# A nanobody against TsaE

The target was TsaE from Bacillota, a protein involved in making the tRNA modification threonylcarbamoyladenosine.

Target sequence: MHREELFSGFAAETQSEEETTALGRALAGCLKKGDRLLLYGEPGAGKTALTRGICQGLGYDDYVTSPTFAIVNQYPARIPVYHFDLYRISPEDLYDIGVEEYLGGDGICIVEWPDGAEDILGEPSIRIGIEKAGECLRRVSILGGKGEGR

Starting nanobody: QVQLVESGGGLVQAGGSLRLSCAASGFTISDFAIGWYRQAPGKEREFVAAIDGSDGSTYYADSVKGRFTISRDNAKNTVYLQMNSLKPEDTAVYYCAVGLNFGPTKERYYVYWGQGTQVTVSS

The two are predicted to dock like this:
Amino acid sequence: MHREELFSGFAAETQSEEETTALGRALAGCLKKGDRLLLYGEPGAGKTALTRGICQGLGYDDYVTSPTFAIVNQYPARIPVYHFDLYRISPEDLYDIGVEEYLGGDGICIVEWPDGAEDILGEPSIRIGIEKAGECLRRVSILGGKGEGR
Amino acid sequence: QVQLVESGGGLVQAGGSLRLSCAASGFTISDFAIGWYRQAPGKEREFVAAIDGSDGSTYYADSVKGRFTISRDNAKNTVYLQMNSLKPEDTAVYYCAVGLNFGPTKERYYVYWGQGTQVTVSS
Repeated sequence: MHREELFSGFAAETQSEEETTALGRALAGCLKKGDRLLLYGEPGAGKTALTRGICQGLGYDDYVTSPTFAIVNQYPARIPVYHFDLYRISPEDLYDIGVEEYLGGDGICIVEWPDGAEDILGEPSIRIGIEKAGECLRRVSILGGKGEGR
Repeated sequence: QVQLVESGGGLVQAGGSLRLSCAASGFTISDFAIGWYRQAPGKEREFVAAIDGSDGSTYYADSVKGRFTISRDNAKNTVYLQMNSLKPEDTAVYYCAVGLNFGPTKERYYVYWGQGTQVTVSS
């Protein structure tokens, strides 16, 4: 999968958590330092499984869990991954935790539950939506950010 | 390059009809949600109608239900908004947009927007 193909728009179905993780591994090859990914979806849709796959594709095979209470986890992959969960955070609280330091950092930011914080987070590299379409079936849609083109 | 181009706007008498078109390029419309939004002078942009990419489900704002119909022609990669029984309150710039498949009525999930087409309904 090439970055240009991803940024033209991408859609896929996955039939298990393992397939969603495998999609994450494939996406990792399209990512670079400074990328910001916004992940949308209901609880249990597969956002953390996709994040785990991305980390695996970047050479990090250890435990990946949602940082709901910690706000941010750091995974020391080939490119550092900063994994955010904003479920319990108001948009205004993001300034208090210094989110700009991570966004301007040397890694990839993956943000679960970005709803309502998009102005503070800025234009992402990609937006990813994961929709439950059955017990194990998921529909993943991906759109590149405005002006990214590549 | 993702692009959306609206056409079909114009001036129409109350009770009349118009059909808007949204020609898409750079992506396949059946892979994503496509929505219509409108903005009247001095008002916030508001949801009008959407069609879900994967299953073709349609969604409408309460103010247009029964009068407007969203549809698509996948072969032409084009989405339509048929507007019947038009009222002066429908006067606005109408925008087509493409977004993520979940939450097709939520503006925050729409990423690329057309330039808009003016619809004016005279009394």

Residues are numbered sequentially along each chain, with no antibody numbering scheme. Nothing here was measured: the structures were modelled, and every effect on binding was judged from a computed interface.

The starting nanobody lay against the target's strands and nearby loops. From CDR1, Asp31 touched target Ala11, and Phe32 rested on Gly9, Phe10, Ser141 and Leu143. In CDR2, Asp52 sat near target Glu131, and Ser54 hydrogen bonded to Arg139. CDR3 supplied the rest, with Leu100 and Phe102 against the strands, Arg108 and Tyr109 at target Asp115, and Val111 and Tyr112 around target Leu143 to Gly145.

Each candidate was made from the best design so far, the parent sequence, and compared with it. Edits were carried forward only where stated.

## CDR1 and its CDR3 neighbors

D31H+Y109F was predicted to weaken binding greatly. In the parent sequence, binder Asp31 touched target Ala11, while Tyr109 lay on target Tyr40 and hydrogen bonded to Asp115. Phenylalanine lacks the hydroxyl for that bond, but the candidate had no reliable pose in which to examine either edit.

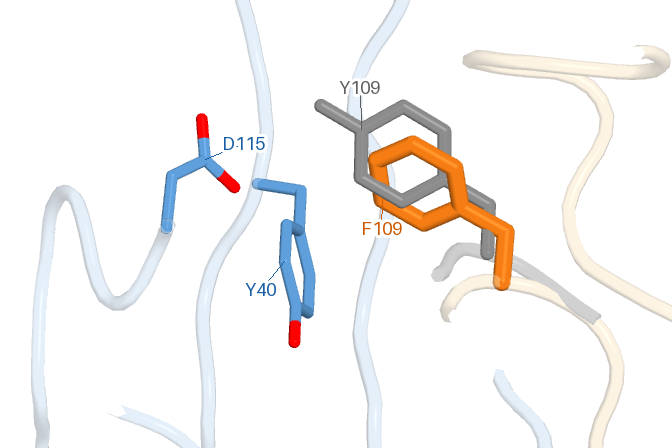
Y109F beside target Tyr40 and Asp115, with the old side chain gray, the new one orange and target residues blue. Only one of the repeated predictions is pictured each time, with dashes for its possible hydrogen bonds; the text counts only contacts that most of the models share.

F32L+R108S+V111A was also predicted to bind far worse. It shrank three contacting side chains: Phe32 on the patch around target Leu143, Arg108 on Asp115, and Val111 on Arg127 and Leu143. The modelled pose was too uncertain to show which change mattered.

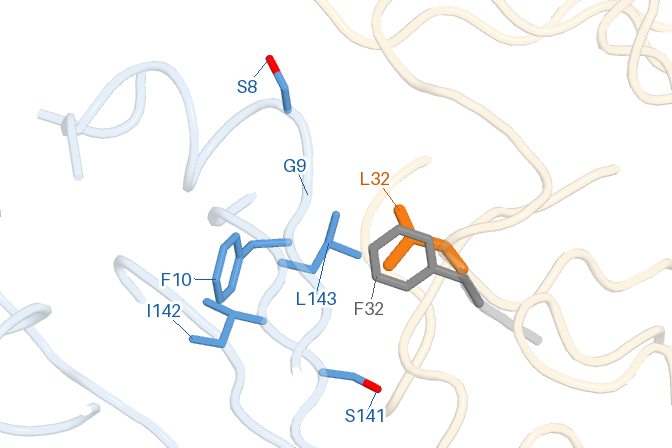
F32L with target Ser8 to Phe10 and Ser141 to Leu143.

For F27S+F32Q, predicted binding was reduced. Binder Ser27 hydrogen bonded to the backbone of target Ser8, which Phe27 had only grazed. Gln32 bonded to target Ser141 and kept Leu143, but lost the ring's packing on Gly9 and Phe10. The new polar contacts apparently did not repay the lost nonpolar surface.

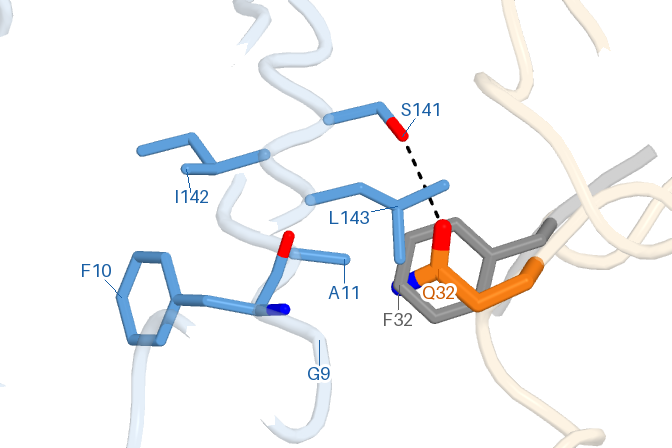
F32Q with target Gly9 to Ala11 and Ser141 to Leu143.

## The strand edge and the CDR3 loop

D52S+F102N was predicted to strengthen binding greatly, and it became the parent sequence. Binder Ser52 made no steady contact, but it removed a negative charge from beside target Glu131. Asn102 gave up the ring's contact with target Gly41, kept Tyr40 and Gly129, and hydrogen bonded to the backbone of Ile130. Binder Asn101 traded its backbone bond to Ser141 for packing on Glu131. Both relief of repulsion and the new bond were plausible causes.

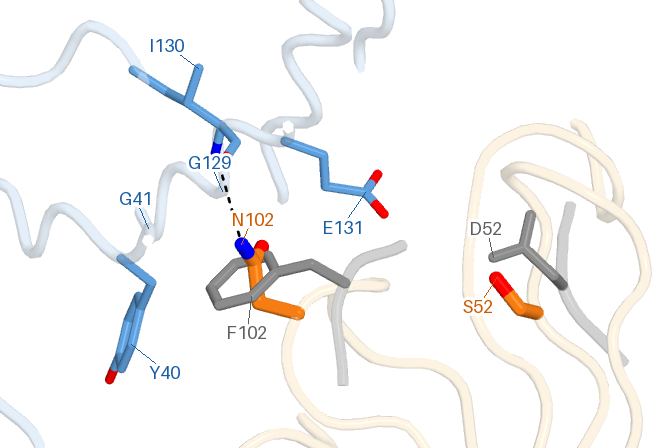
F102N and D52S with target Tyr40, Gly41 and Gly129 to Glu131.

Y109M+Y112Q left predicted binding essentially unchanged. Binder Met109 still lay on target Tyr40 without bonding to Asp115, and Gln112 lost the tyrosine's bonds to the backbone of Gly144 and Gly145. Binder Leu100 exchanged Tyr40 for Ile128, Lys106 formed a salt bridge with Asp115, and Arg108 reached Glu118. These gains may have offset the losses.

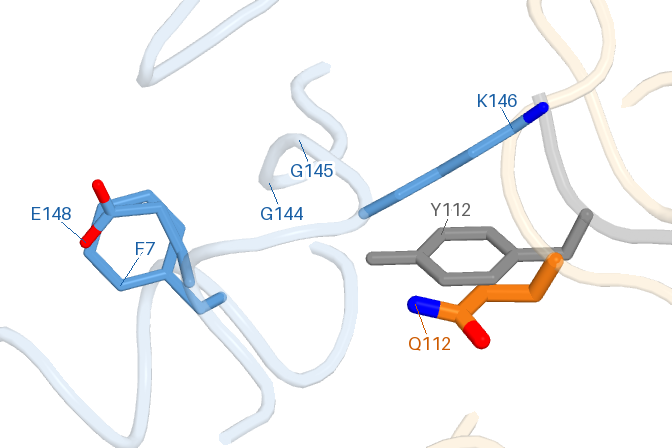
Y112Q with target Phe7, Gly144, Gly145, Lys146 and Glu148.

G99L+L100I was expected to hurt badly, and it gave no dependable pose. Binder Gly99 had only brushed target Leu143, while Leu100 covered Tyr40, Arg127, Ser141 and Leu143. Adding a side chain at the glycine, or branching its neighbor closer to the backbone, could have disturbed the loop's fit.

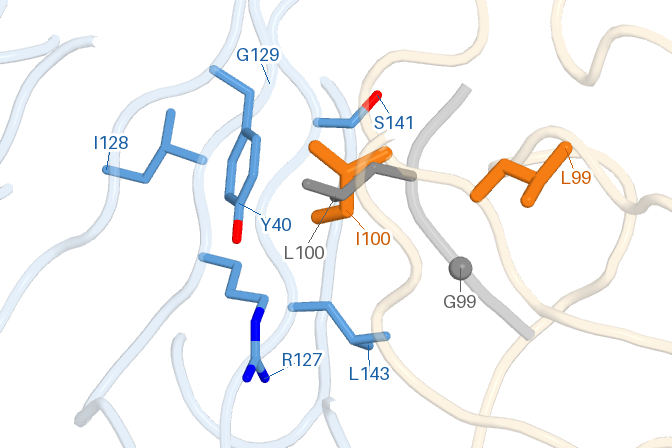
L100I and G99L with target Tyr40, Arg127 to Gly129, Ser141 and Leu143.

Predicted binding fell sharply with D31N+N101T+Y109S. Binder Asn31 kept target Ala11 and added a backbone bond to Ser141, Thr101 hydrogen bonded to Glu131 in place of packing on it, and Arg108 gained a salt bridge with Asp119. Ser109, however, lost both Tyr40 and Asp115. Since methionine had been tolerated there, losing the Tyr40 contact was one possible cause.

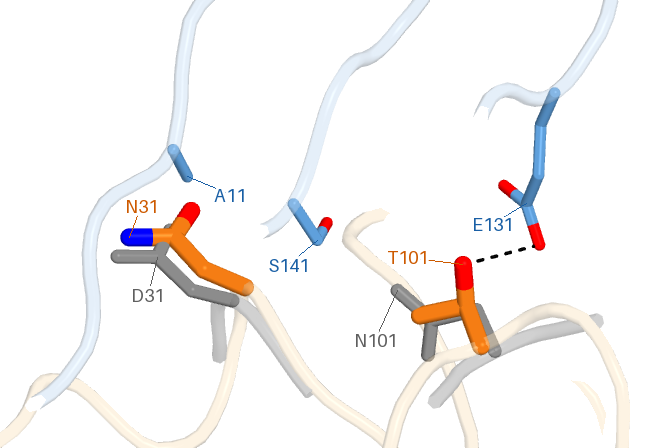
D31N and N101T with target Ala11, Glu131 and Ser141.

## Around target Leu143 and Gly129

F27L+V111A was predicted to bind better and was carried forward. Binder Leu27 only skimmed target Ser8 and Leu143, and Ala111 touched Leu143 as valine had. The gains lay elsewhere: binder Val98 reached Leu143, and Leu100 spread onto Ile128 and Gly129. The smaller side chains may have let CDR3 settle closer to the strands.

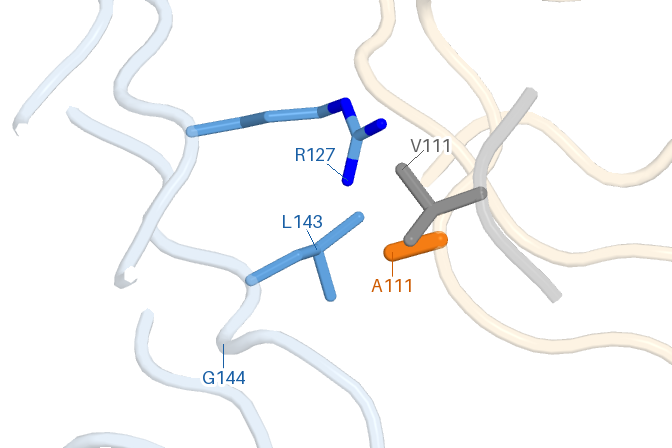
V111A with target Arg127, Leu143 and Gly144.

N102E+Y110R was predicted to be very harmful. Binder Glu102 lost the bond to the Ile130 backbone and brought a negative charge near target Glu42. Arg110, like the tyrosine, hardly met target Arg127. The pose shifted, and binder Arg108 and Tyr112 lost bonds involving Arg127 and Gly144, respectively. Glutamate seemed poorly suited to this acidic neighborhood.

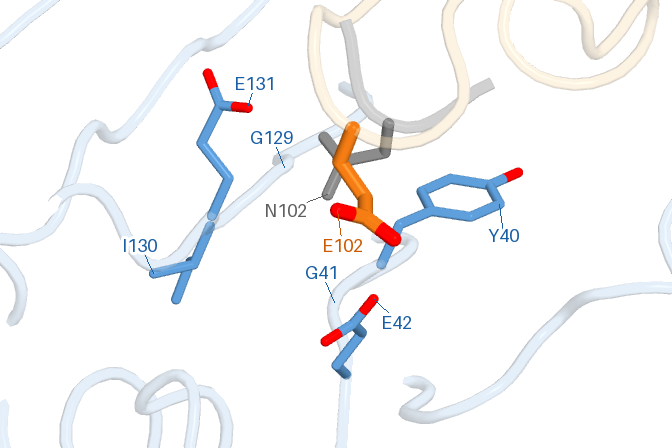
N102E with target Tyr40 to Glu42 and Gly129 to Glu131.

F32L+L100V was predicted to weaken binding. Binder Leu32 only brushed the surface that phenylalanine had packed against, and Val100 no longer reached target Tyr40 or Leu143. Binder Asn101 regained its backbone bond to Ser141, but both shortened side chains probably left nonpolar surface poorly covered.

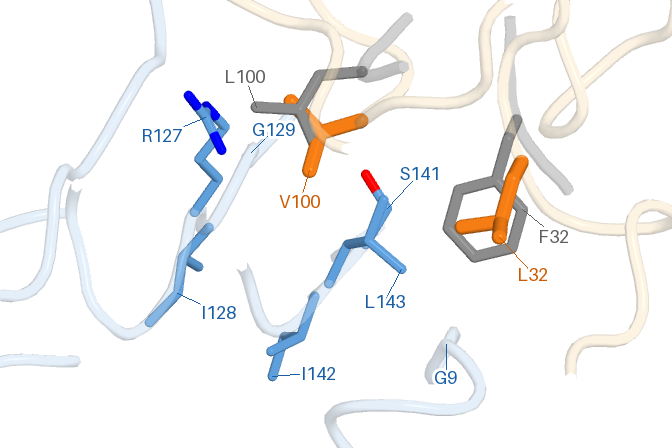
L100V and F32L with target Gly9, Arg127 to Gly129 and Ser141 to Leu143.

## Target Tyr40 and the acidic patch

S30K+K106R was predicted to be harmless, with no clear gain. Binder position 30 had no steady target contact as serine or lysine. Arg106 kept the lysine's salt bridge with target Asp115, suggesting that either positive side chain could serve.

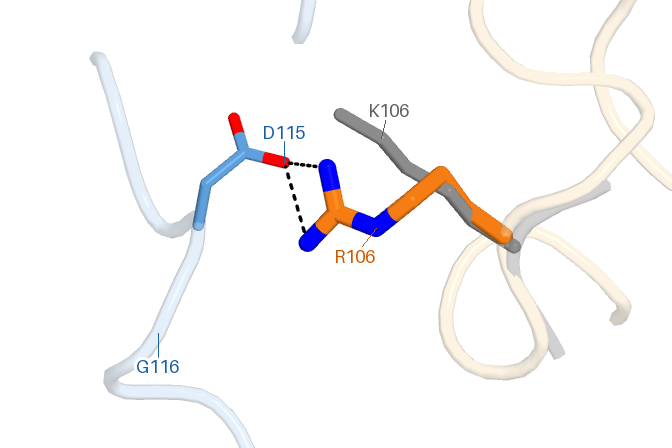
K106R with target Asp115 and Gly116.

With F32L+N102Q, predicted binding was greatly reduced. Binder Gln102 preserved the asparagine's contacts, including the Ile130 bond. Leu32 barely reached target Ser141 and Leu143, and binder Asp31, Val98 and Leu100 lost Ala11, Leu143 and Ile128, respectively. Loss of the ring again looked costly, although the longer amide could also have displaced the loop.

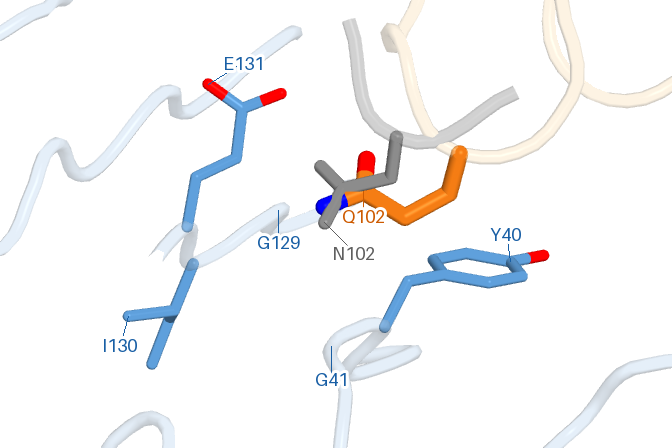
N102Q with target Tyr40, Gly41 and Gly129 to Glu131.

R108N+Y110Q was predicted to bind much worse, and no trustworthy pose emerged. In the parent sequence, binder Arg108 packed on target Glu118, formed a salt bridge with Asp119 and made a backbone bond with Arg127. Tyr110 had little target contact. The short, neutral asparagine could not supply that salt bridge, though the tyrosine might also have supported the loop.

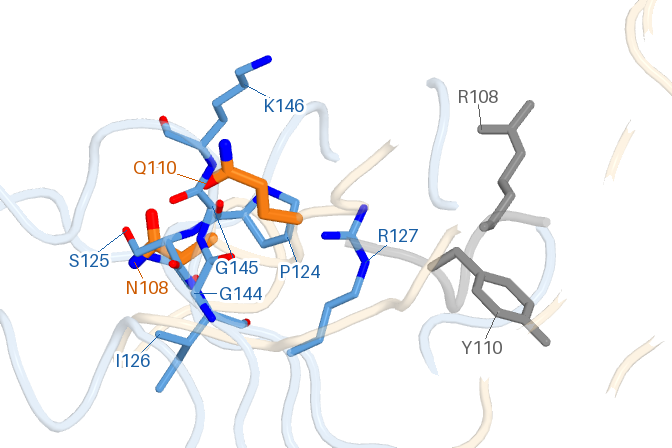
R108N and Y110Q laid onto the parent sequence's pose, with target Arg36, Pro124 to Arg127 and Gly144 to Lys146.

N102F+K106T+R108S was expected to hurt. The restored Phe102 packed on target Tyr40, Gly41 and Glu131 but had no bond to Ile130. Binder Thr106 lost the salt bridge with Asp115. Ser108 lost the one with Asp119, while hydrogen bonding to Glu118 and keeping its backbone bond with Arg127. The remaining contacts apparently could not replace the charge pairs and the Ile130 bond.

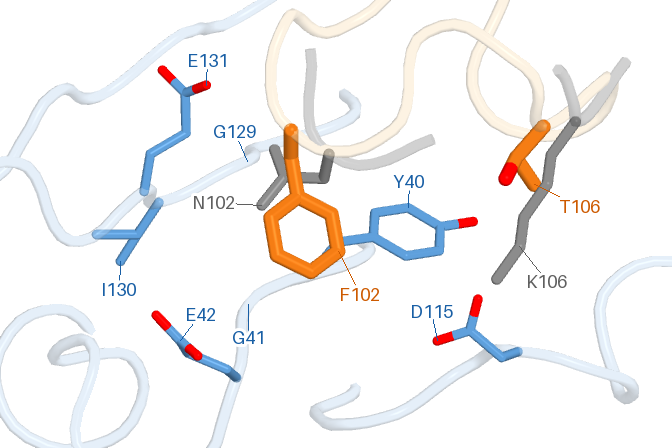
N102F and K106T with target Tyr40 to Glu42, Asp115 and Gly129 to Glu131.

For S30K+E107L+Y109R, predicted binding was improved, and this candidate became the parent sequence. Binder positions 30 and 107 had no steady target contact before or after. Arg109 stayed on target Tyr40 and replaced the tyrosine's hydrogen bond to Asp115 with salt bridges to Asp115 and Glu118. Binder Leu27 and Phe32 also gained packing on Ser8 and Phe10. Arginine was the likeliest contributor, though removing Glu107 also made the loop less negative toward this acidic patch.

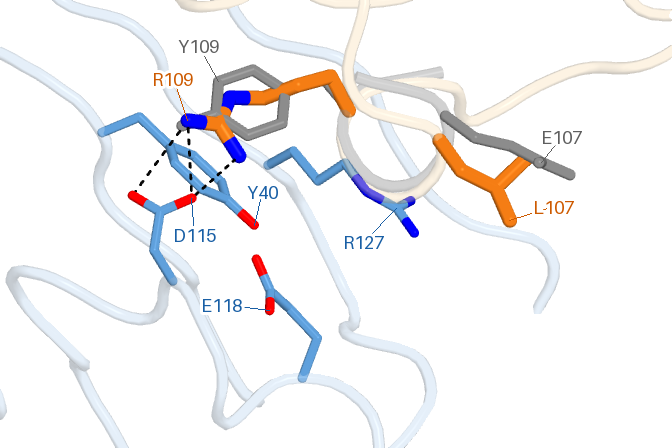
Y109R and E107L with target Tyr40, Asp115, Glu118 and Arg127.

## Beside target Glu131

N101R+A111W was predicted to weaken binding severely. Binder Arg101 added a salt bridge with target Glu131 and touched Arg139. Trp111 extended beyond Leu143 to Pro124, Arg127, Gly144 and Gly145. Yet binder Leu27 left Ser8, Val98 left Leu143, and Ser54 lost the hydrogen bond it had by then formed with Glu131. The bulkier side chains may have pushed their neighbors out of place.

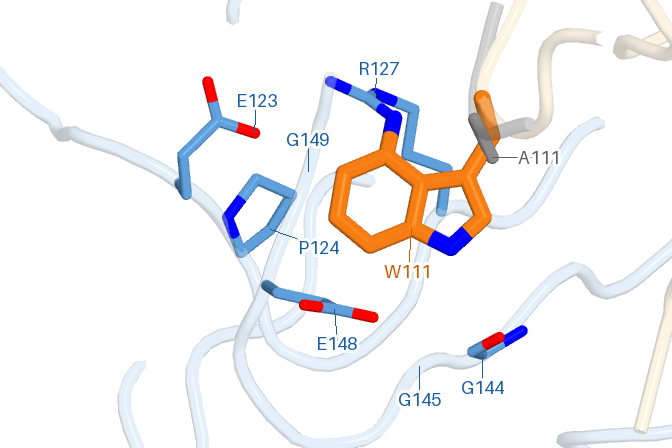
A111W with target Glu123, Pro124, Arg127, Gly144, Gly145, Glu148 and Gly149.

N101I+K106R was predicted to be harmful. Binder Arg106 kept the Asp115 salt bridge, and Ile101 packed on Arg139 as well as Glu131. Binder Asn102 swapped packing on Tyr40 for a bond to its backbone, while the Ser54 bond to Glu131 and the Leu27 contact with Ser8 disappeared. K106R had been tolerated earlier, so suspicion fell on the nonpolar isoleucine between charged target residues.

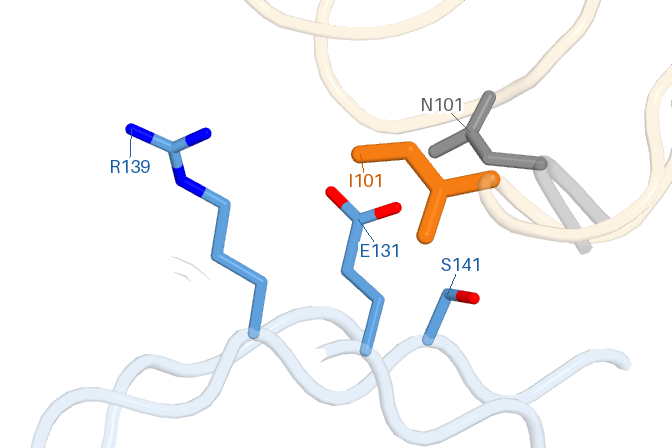
N101I with target Glu131, Arg139 and Ser141.

L27F+N101G was predicted to bind far worse. Binder Phe27 only grazed target Ser8, and Gly101 exchanged packing on Glu131 for a backbone bond to Ser141. Binder Ser54 lost Glu131, Asn102 lost its packing on Tyr40, and Lys106 lost its salt bridge with Asp115. Glycine may have loosened CDR3, although the restored ring could have shared the blame.

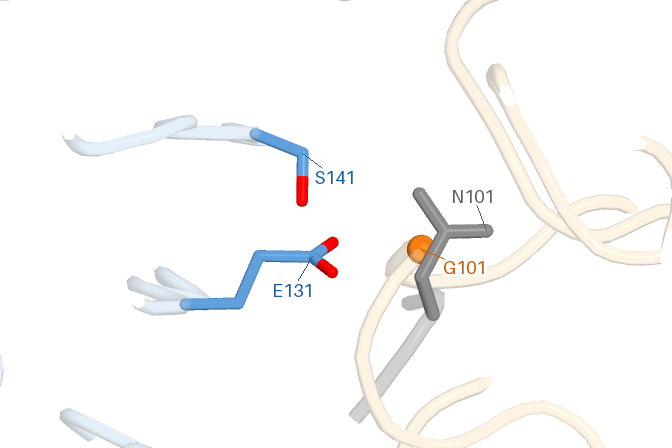
N101G with target Glu131 and Ser141.

## What the target wants from a binder

The best design overall carried F27L+S30K+D52S+F102N+E107L+Y109R+V111A. It had a confidently modelled interface and was predicted to bind far better than the starting nanobody.

Final sequence: QVQLVESGGGLVQAGGSLRLSCAASGLTIKDFAIGWYRQAPGKEREFVAAISGSDGSTYYADSVKGRFTISRDNAKNTVYLQMNSLKPEDTAVYYCAVGLNNGPTKLRRYAYWGQGTQVTVSS

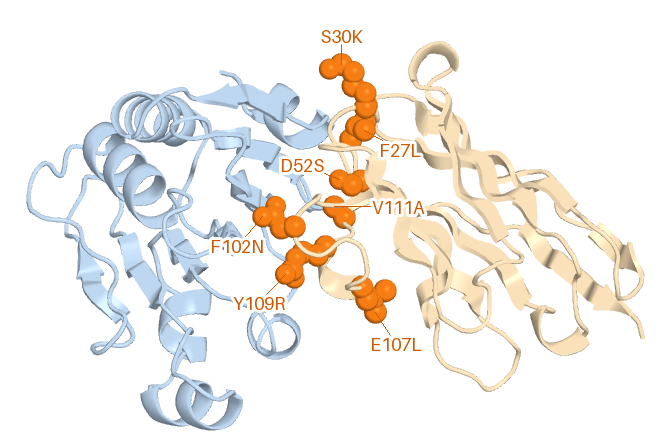
The whole final complex, with the target pale blue, the binder pale orange and side chains that differ from the start as orange spheres.

No edit was tested alone, so the preferences at individual positions remained inferences. On the strands around target Ser141 and Leu143, the predictions favored an aromatic ring at binder position 32 and leucine at 100, preceded by Gly99. Every candidate that changed these was predicted to bind worse. Nearby, they favored leucine at 27 paired with a small side chain at 111.

Around target Ile130 and Glu131, the predictions favored small, neutral, polar side chains: Ser52, Ser54 bonding to Glu131, Asn101 against Glu131, and Asn102 bonding to the Ile130 backbone. At the acidic patch of Asp115, Glu118 and Asp119, they favored long, positive ones: lysine or arginine at binder position 106, Arg108, and Arg109, which also covered target Tyr40.

The predictions argued against acidic side chains near target Glu42 or Glu131, replacing binder Asn101, shortening Arg108, and adding bulk at 111. New hydrogen bonds or salt bridges often came with poorer predicted binding when neighboring contacts were lost.